Client: My target is an XRE-family helix-turn-helix DNA-binding transcriptional regulator from Actinomycetes, possibly just one domain of it.

Its sequence is: MPAPTPDLRALGVEVAHQRKERGWSIDRLAEATGVHRKTIIEIEAGRVAARISTLHGIAHALGVPLPDLVAPVCARHPKAVGRPTPLVEK

My 74-residue starting minibinder is: SINLDEKDVKDLEELIKYLIEIAKGKMSEEELKEFIEDDLDFIEEWYNELKEQGKDEKAVERMKEIVDYLKSLL

Predicted starting complex, target first:
Amino acid sequence: MPAPTPDLRALGVEVAHQRKERGWSIDRLAEATGVHRKTIIEIEAGRVAARISTLHGIAHALGVPLPDLVAPVCARHPKAVGRPTPLVEK
Amino acid sequence: SINLDEKDVKDLEELIKYLIEIAKGKMSEEELKEFIEDDLDFIEEWYNELKEQGKDEKAVERMKEIVDYLKSLL
């Protein structure tokens, strides 16, 4: 397989997660960003290619740097199954 | 101020190209042009800020490549 592509569904799940962590409705996020509520719904469902400016606005409203919002959707960051890398040496 | 190293810019480049490929399959040529123009405007602002910081020459160079890539699509 070629190098993995970003996962649009994973991006949508992460946006929804961050929004729900703040206790925000989709309407609240739309108000905070100026993004139409339909667009937010489709982004969270992984159904639409968002513009980078839109993703940045969402990240900013949610208090998350854009690179941190994007990193979970890159295949280069596989999730550890509850086992962080131990401290090796001082 | 922005906090992008070369690795962050590589991730951004992959995302931008991926989203444009998906957009090509889902929108008209006029809509796609507006999509790309918006991405270009945004990325060009970040490029200028990253260049002004002067911290990471490789990140600056890669961001410029993204700017040029987007311009080439228009």

Where is the site?

Consultant: It spans the target's Arg47–Arg51 loop, the helix carrying Ile52 and His56, the helical stretch from Leu66 to Cys74, and the area around Leu8. All structures and binding outcomes here are computed predictions, not measurements.

Client: Binder Lys26 only grazes target Arg47. Does Lys26Gln make this binder stickier?

Consultant: Yes, it is predicted to be far stickier. Glutamine hydrogen-bonds to the backbone of target Arg47 and Ala49 and rests against Val48, plausibly securing that loop. This mutant becomes the reference, the best design so far, on which new substitutions are built and judged.

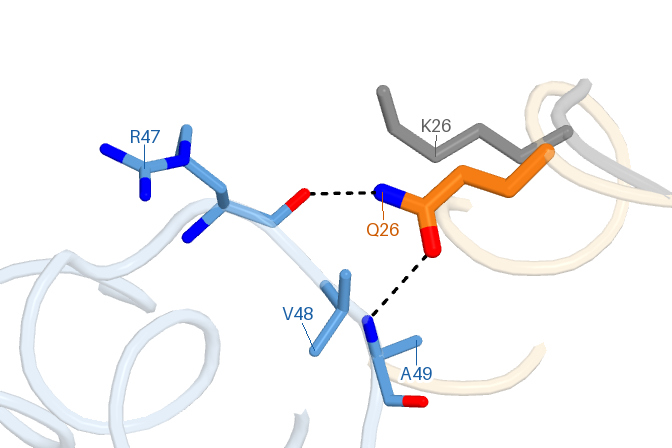
Lys26Gln beside target Arg47, Val48 and Ala49, with the old side chain gray, the new orange and target residues blue. Dashes in these pictures mark polar contacts in a single prediction; the text goes by what most predictions agree on, which may be fewer bonds.

Client: Binder Asp38 forms a salt bridge with target Arg51. Should Asp38Pro be considered a gain-of-binding mutant?

Consultant: No, predicted binding falls sharply. Proline still touches Arg51 but cannot pair with its charge, and probably strains the binder's second helix.

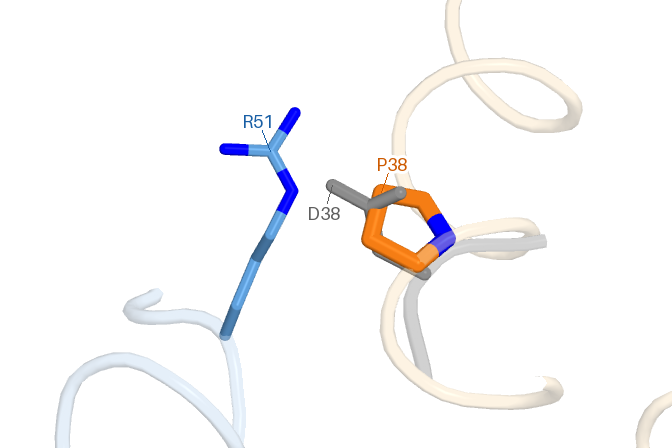
Asp38Pro beside target Arg51.

Client: Were the binder to carry Asp38Trp instead, how would it fare?

Consultant: Likely far worse than the reference. No reliable bound arrangement emerges, so I can only infer that a bulky, uncharged ring suits this polar spot badly.

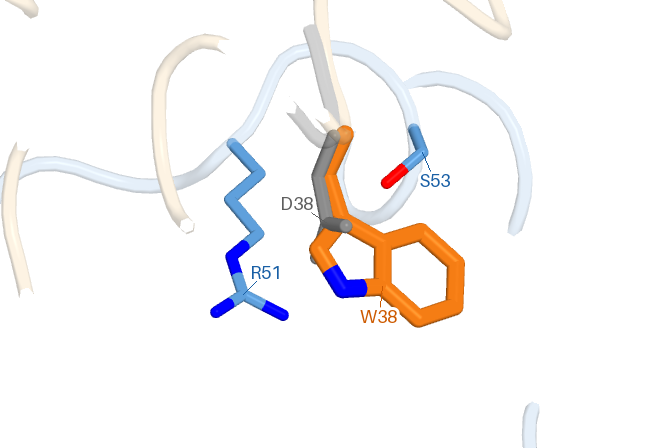
Asp38Trp with target Arg51 and Ser53.

Client: Binder Phe35 lies against target Ala49, Ala50 and Arg51, and binder Trp46 against target His56 and Leu66. Say we engineer Phe35Val/Trp46Leu. Gain, loss or no real change?

Consultant: A large predicted loss. Valine keeps only Arg51, and leucine has no lasting partner. Both seem too short to replace the aromatics, though their effects cannot be separated.

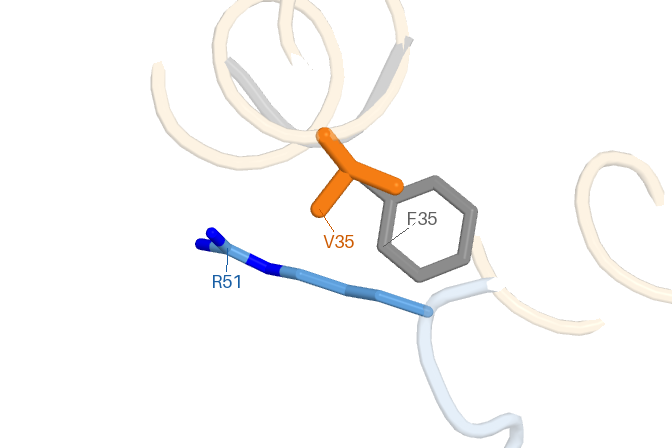
Phe35Val near target Arg51, with the old binder superimposed on the new pose.

Client: Binder Asp11 touches target Cys74, and binder Leu15 target Val70. Is binding preserved, improved or reduced following Asp11Glu/Leu15Lys?

Consultant: Reduced, by prediction. Lysine meets target Val70 and Val73 and hydrogen-bonds to the Ala71 and Cys74 backbone, while glutamate disengages. Placing a charge in a nonpolar patch may cost more than those bonds repay.

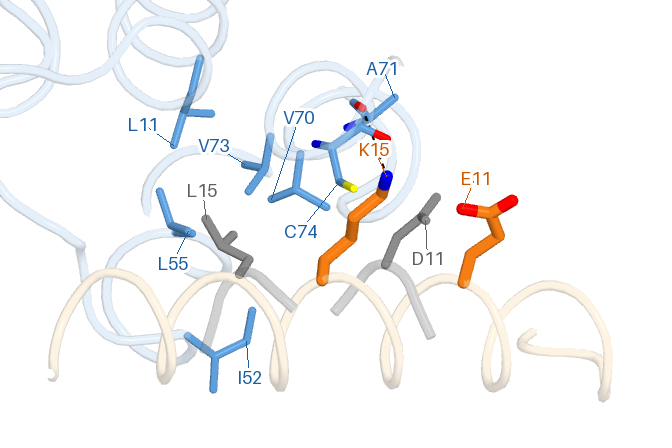
Asp11Glu/Leu15Lys near target Val70, Ala71, Val73 and Cys74.

Client: Binder Tyr18 covers target Pro6, Asp7 and Leu8, while binder Glu57, in the third helix, has no steady partner. How does Tyr18Met/Glu57Pro look?

Consultant: Unremarkable, with predicted binding about unchanged, so the reference stays. Methionine shifts to target Val73, and binder Ile22 picks up target Leu8, perhaps compensating. Proline stays off the interface.

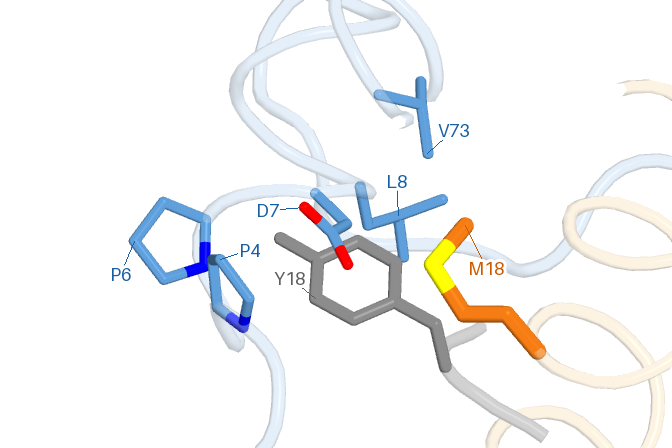
Tyr18Met among target Pro6, Asp7, Leu8 and Val73.

Client: Binder Glu14 touches target Pro6, and binder Asp39 hydrogen-bonds to target Ile52's backbone. Does Glu14Phe/Asp39Val make the binder stickier?

Consultant: No, it is predicted to be far less sticky, with no trustworthy placement. Valine's side chain cannot make that hydrogen bond, but phenylalanine may share the blame.

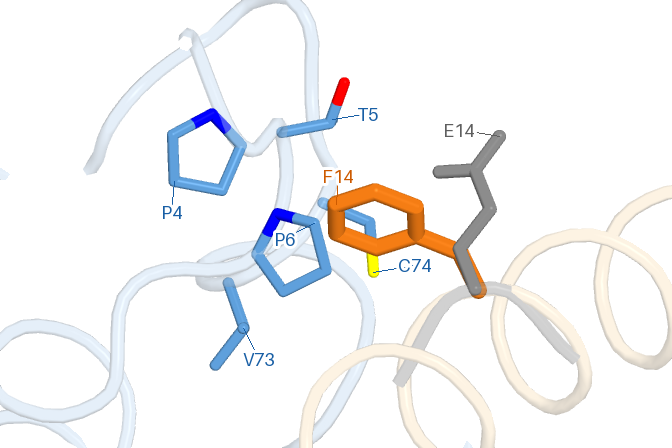
Glu14Phe near target Pro6, Val73 and Cys74, with the mutant superimposed on the earlier pose.

Client: Binder Leu19 touches target Ala49, while binder Tyr18 still covers target Pro6 through Leu8. Is Tyr18Leu/Leu19Asn a gain-of-binding mutant?

Consultant: Yes, it gains predicted binding and becomes the reference. Leucine retains target Asp7 and Leu8, while asparagine keeps Ala49 and hydrogen-bonds to Ala50's backbone. Another tie to the loop may help, though neither substitution is isolated.

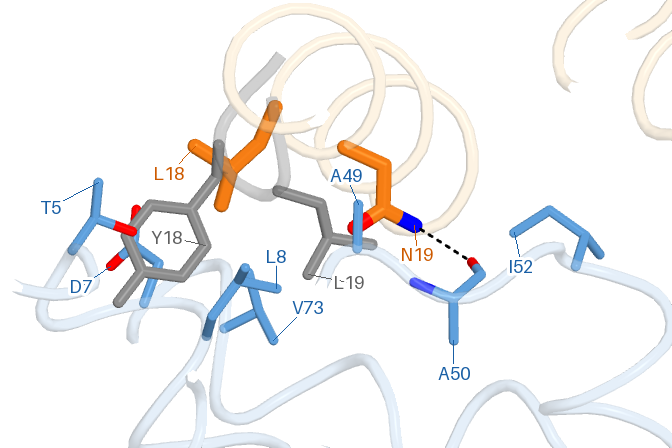
Tyr18Leu/Leu19Asn beside target Asp7, Leu8, Ala49 and Ala50.

Client: Binder Ile22 sits against target Leu8 and Ala49. How would Ile22Arg fare?

Consultant: Likely worse than the reference. Arginine keeps both partners, adds target Val48 and hydrogen-bonds to the Gly46 and Arg47 backbone. The contacts don't explain the loss; partly burying a charge might.

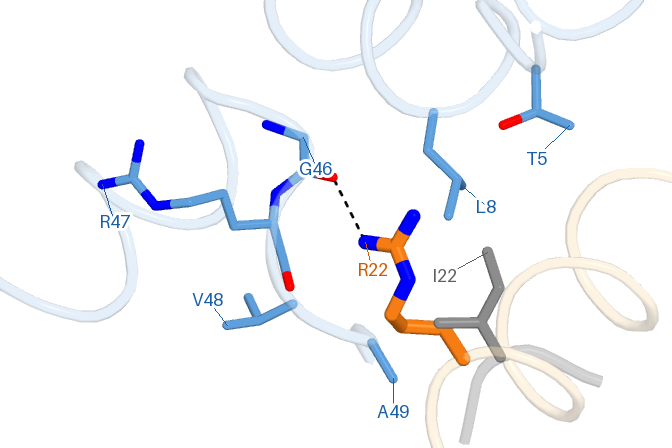
Ile22Arg with target Leu8 and Gly46 through Ala49.

Client: Binder Leu15 now contacts target Ile52, Val70 and Val73, and binder Phe42 target Ile52, Ser53 and His56. Say we introduce Leu15Pro/Phe42Met. Gain, loss or no real change?

Consultant: A large computed loss. Proline loses Ile52, and methionine loses His56. Proline within the binder's first helix is the likelier culprit, since it disrupts helical hydrogen bonding.

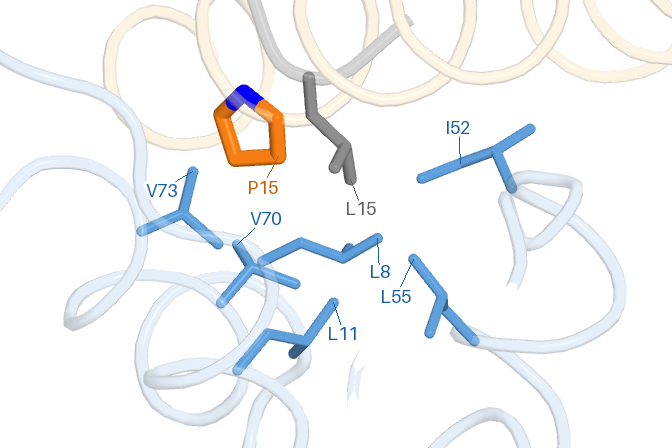
Leu15Pro facing target Ile52, Val70 and Val73.

Client: Binder Asn3, in a loop, has no regular partner, while binder Asp39 holds target Ile52's backbone. Is binding preserved, improved or reduced following Asn3Arg/Asp39Tyr?

Consultant: Predicted binding is reduced. Arginine reaches target Pro86; tyrosine lies against target Arg51 and Ile52 and bonds to Ala50's backbone instead. Binder Asp38 takes over the Ile52 bond, an arrangement that may fit less well.

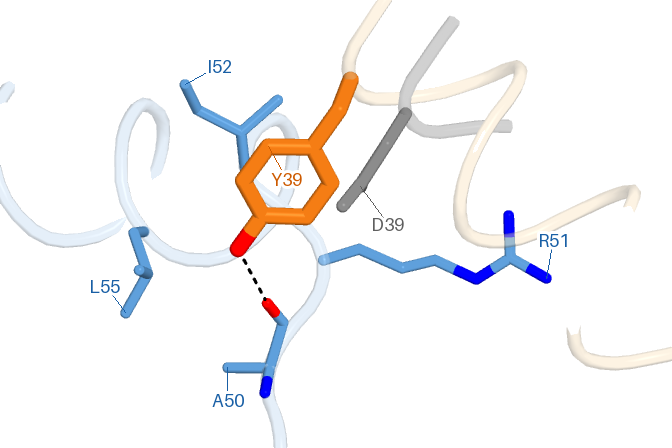
Asp39Tyr beside target Ala50, Arg51 and Ile52.

Client: Binder Leu12 just brushes target Val70, and binder Asn19 bonds to target Ala50. How does Leu12Trp/Asn19Met look?

Consultant: Unremarkable, with modelled binding about level and the reference retained. Tryptophan reaches target Ile52, His56 and Leu66, and methionine target Leu8, Ala49 and Ala50. Added packing may offset the lost hydrogen bond.

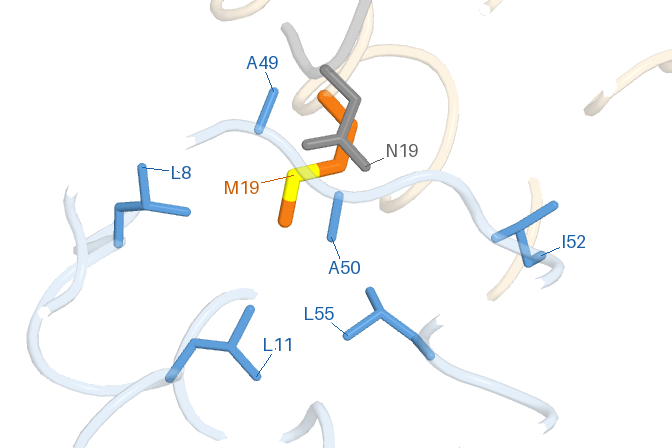
Asn19Met among target Leu8, Ala49 and Ala50.

Client: Binder Ile16 touches target Ile52, and binder Asp38 target Arg51. Does Ile16Trp/Asp38Tyr make the binder stickier?

Consultant: No, far less sticky in the prediction, and its placement is uncertain. That echoes the other Asp38 replacements, although tryptophan could also crowd Ile52.

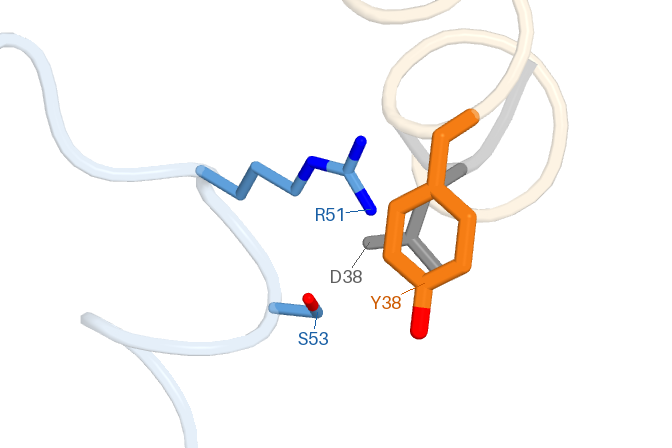
Asp38Tyr with target Arg51 and Ser53.

Client: Neither Asn3 nor Lys10 of the binder consistently meets the target. Should Asn3Val/Lys10Trp count as a gain of binding?

Consultant: No, it loses predicted binding. Valine stays free, while tryptophan meets target Gly82, Arg83 and Pro84, outside the main site. These contacts leave the decline unexplained.

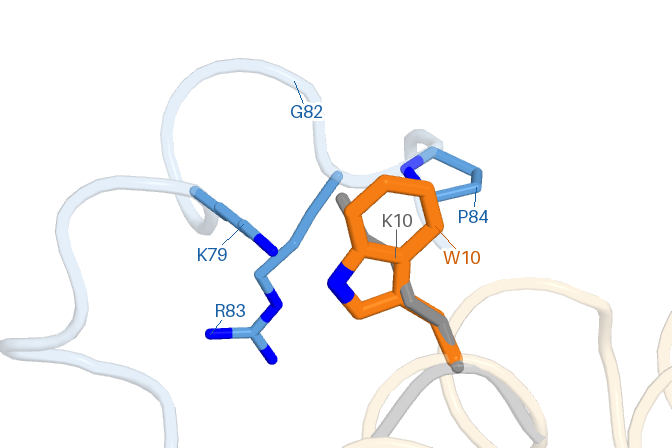
Lys10Trp near target Gly82, Arg83 and Pro84, with the old binder superimposed on the new pose.

Client: Binder Gln26 bonds to the target loop, and binder Phe42 covers target Ile52, Ser53 and His56. How would Gln26Lys/Phe42Met fare?

Consultant: Likely on par with the reference, which stays. Methionine keeps those partners, while lysine releases the loop. Given glutamine's earlier benefit, that is surprising: methionine may compensate, or binder Asn19 may now hold the loop adequately.

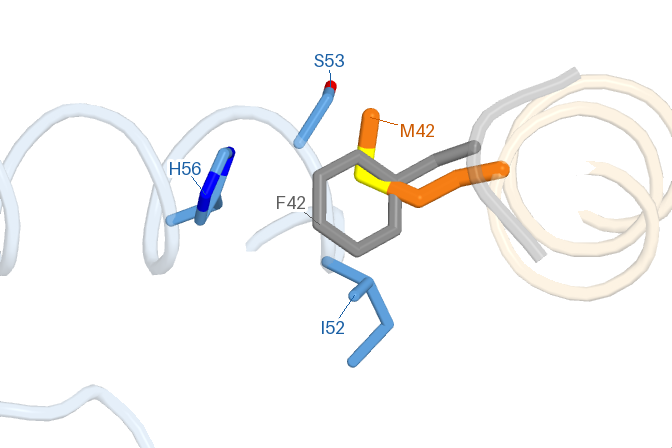
Phe42Met against target Ile52, Ser53 and His56.

Client: Binder Asn19 bonds to target Ala50, and binder Trp46 rests on target His56 and Leu66. With Asn19Tyr/Trp46Gln, is it gain, loss or no real change?

Consultant: A large predicted loss. Tyrosine contacts target Leu8, Ala49, Ala50 and Leu55 without the hydrogen bond, and glutamine disengages. Since the mutant carrying Asn19Met tolerates losing that bond, I suspect the missing tryptophan.

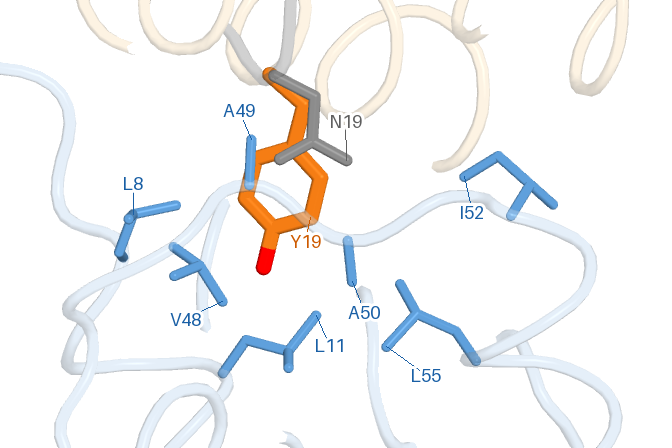
Asn19Tyr among target Leu8, Ala49, Ala50 and Leu55.

Client: Binder Ile22 meets target Leu8 and Ala49, and binder Phe42 target Ile52, Ser53 and His56. Is binding preserved, improved or reduced following Ile22Val/Phe42Thr?

Consultant: Improved, by prediction, making this the reference. Valine keeps both partners, threonine only skims Ile52 and Ser53, and binder Trp46 now reaches target Ile52. Smaller side chains may let the surfaces settle together, though neither earns separate credit.

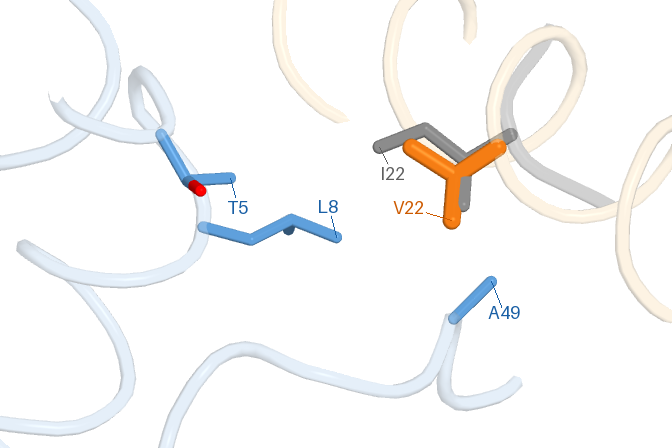
Ile22Val beside target Leu8 and Ala49.

Client: Binder Asp8 touches target Pro67, and binder Asp11 target Ala71 and Cys74. How does Asp8Glu/Asp11Asn look?

Consultant: Unremarkable, with expected binding about unchanged, so it is not carried forward. Glutamate keeps Pro67 and asparagine keeps Cys74, suggesting this edge tolerates some conservative changes.

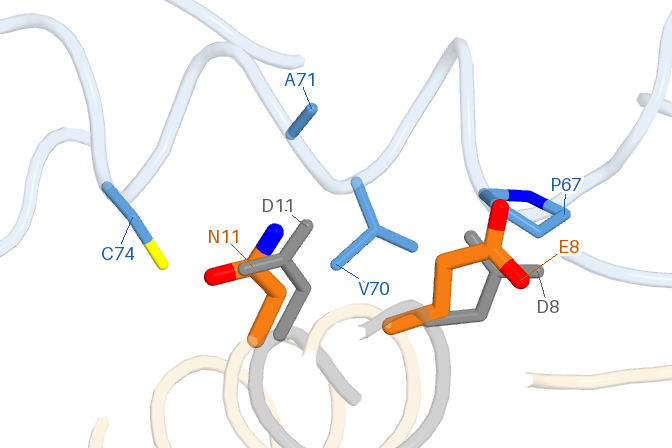
Asp8Glu/Asp11Asn near target Pro67, Ala71 and Cys74.

Client: Which design is best overall?

Consultant: The one carrying Tyr18Leu/Leu19Asn/Ile22Val/Lys26Gln/Phe42Thr. It is predicted to bind far better than the start, with a confidently modelled interface.

Its sequence is: SINLDEKDVKDLEELIKLNIEVAKGQMSEEELKEFIEDDLDTIEEWYNELKEQGKDEKAVERMKEIVDYLKSLL

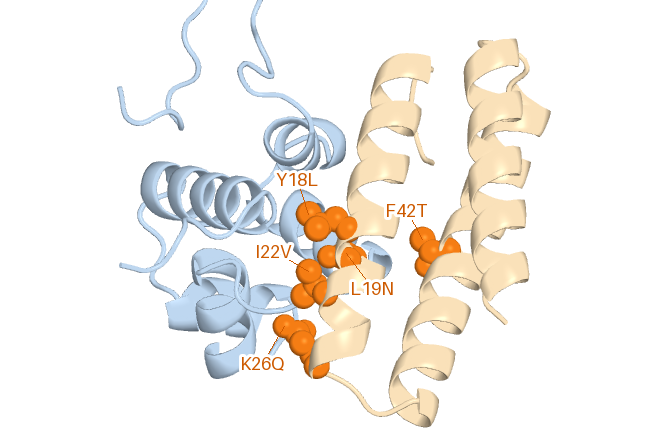
The final complex, with the target pale blue, the binder pale orange and side chains that differ from the start as orange spheres.

Client: What does this target want from a binder?

Consultant: The predictions favor nonpolar packing around target Ile52, supplied by binder Leu12, Leu15, Ile16 and Trp46. They favor keeping the binder's aromatic Phe35 over the target loop and Trp46 against target His56 and Leu66. Modest aliphatic residues, binder Leu18 and Val22, suit target Leu8.

They also favor polar side chains that reach the target's backbone: neutral amides at binder positions 19 and 26 for the loop, and aspartate at 39 for target Ile52. Binder Asp38, beside target Arg51 and hydrogen-bonded to Ser53, is worth keeping, whereas binder position 42 needs no ring.

They disfavor proline in the binder's contacting helices, positive charges at 15 or 22, aromatics at 38 or 39, and shrinking Trp46. Much of this rests on paired substitutions, so individual roles remain inferences, and extra contacts alone do not ensure better predicted binding.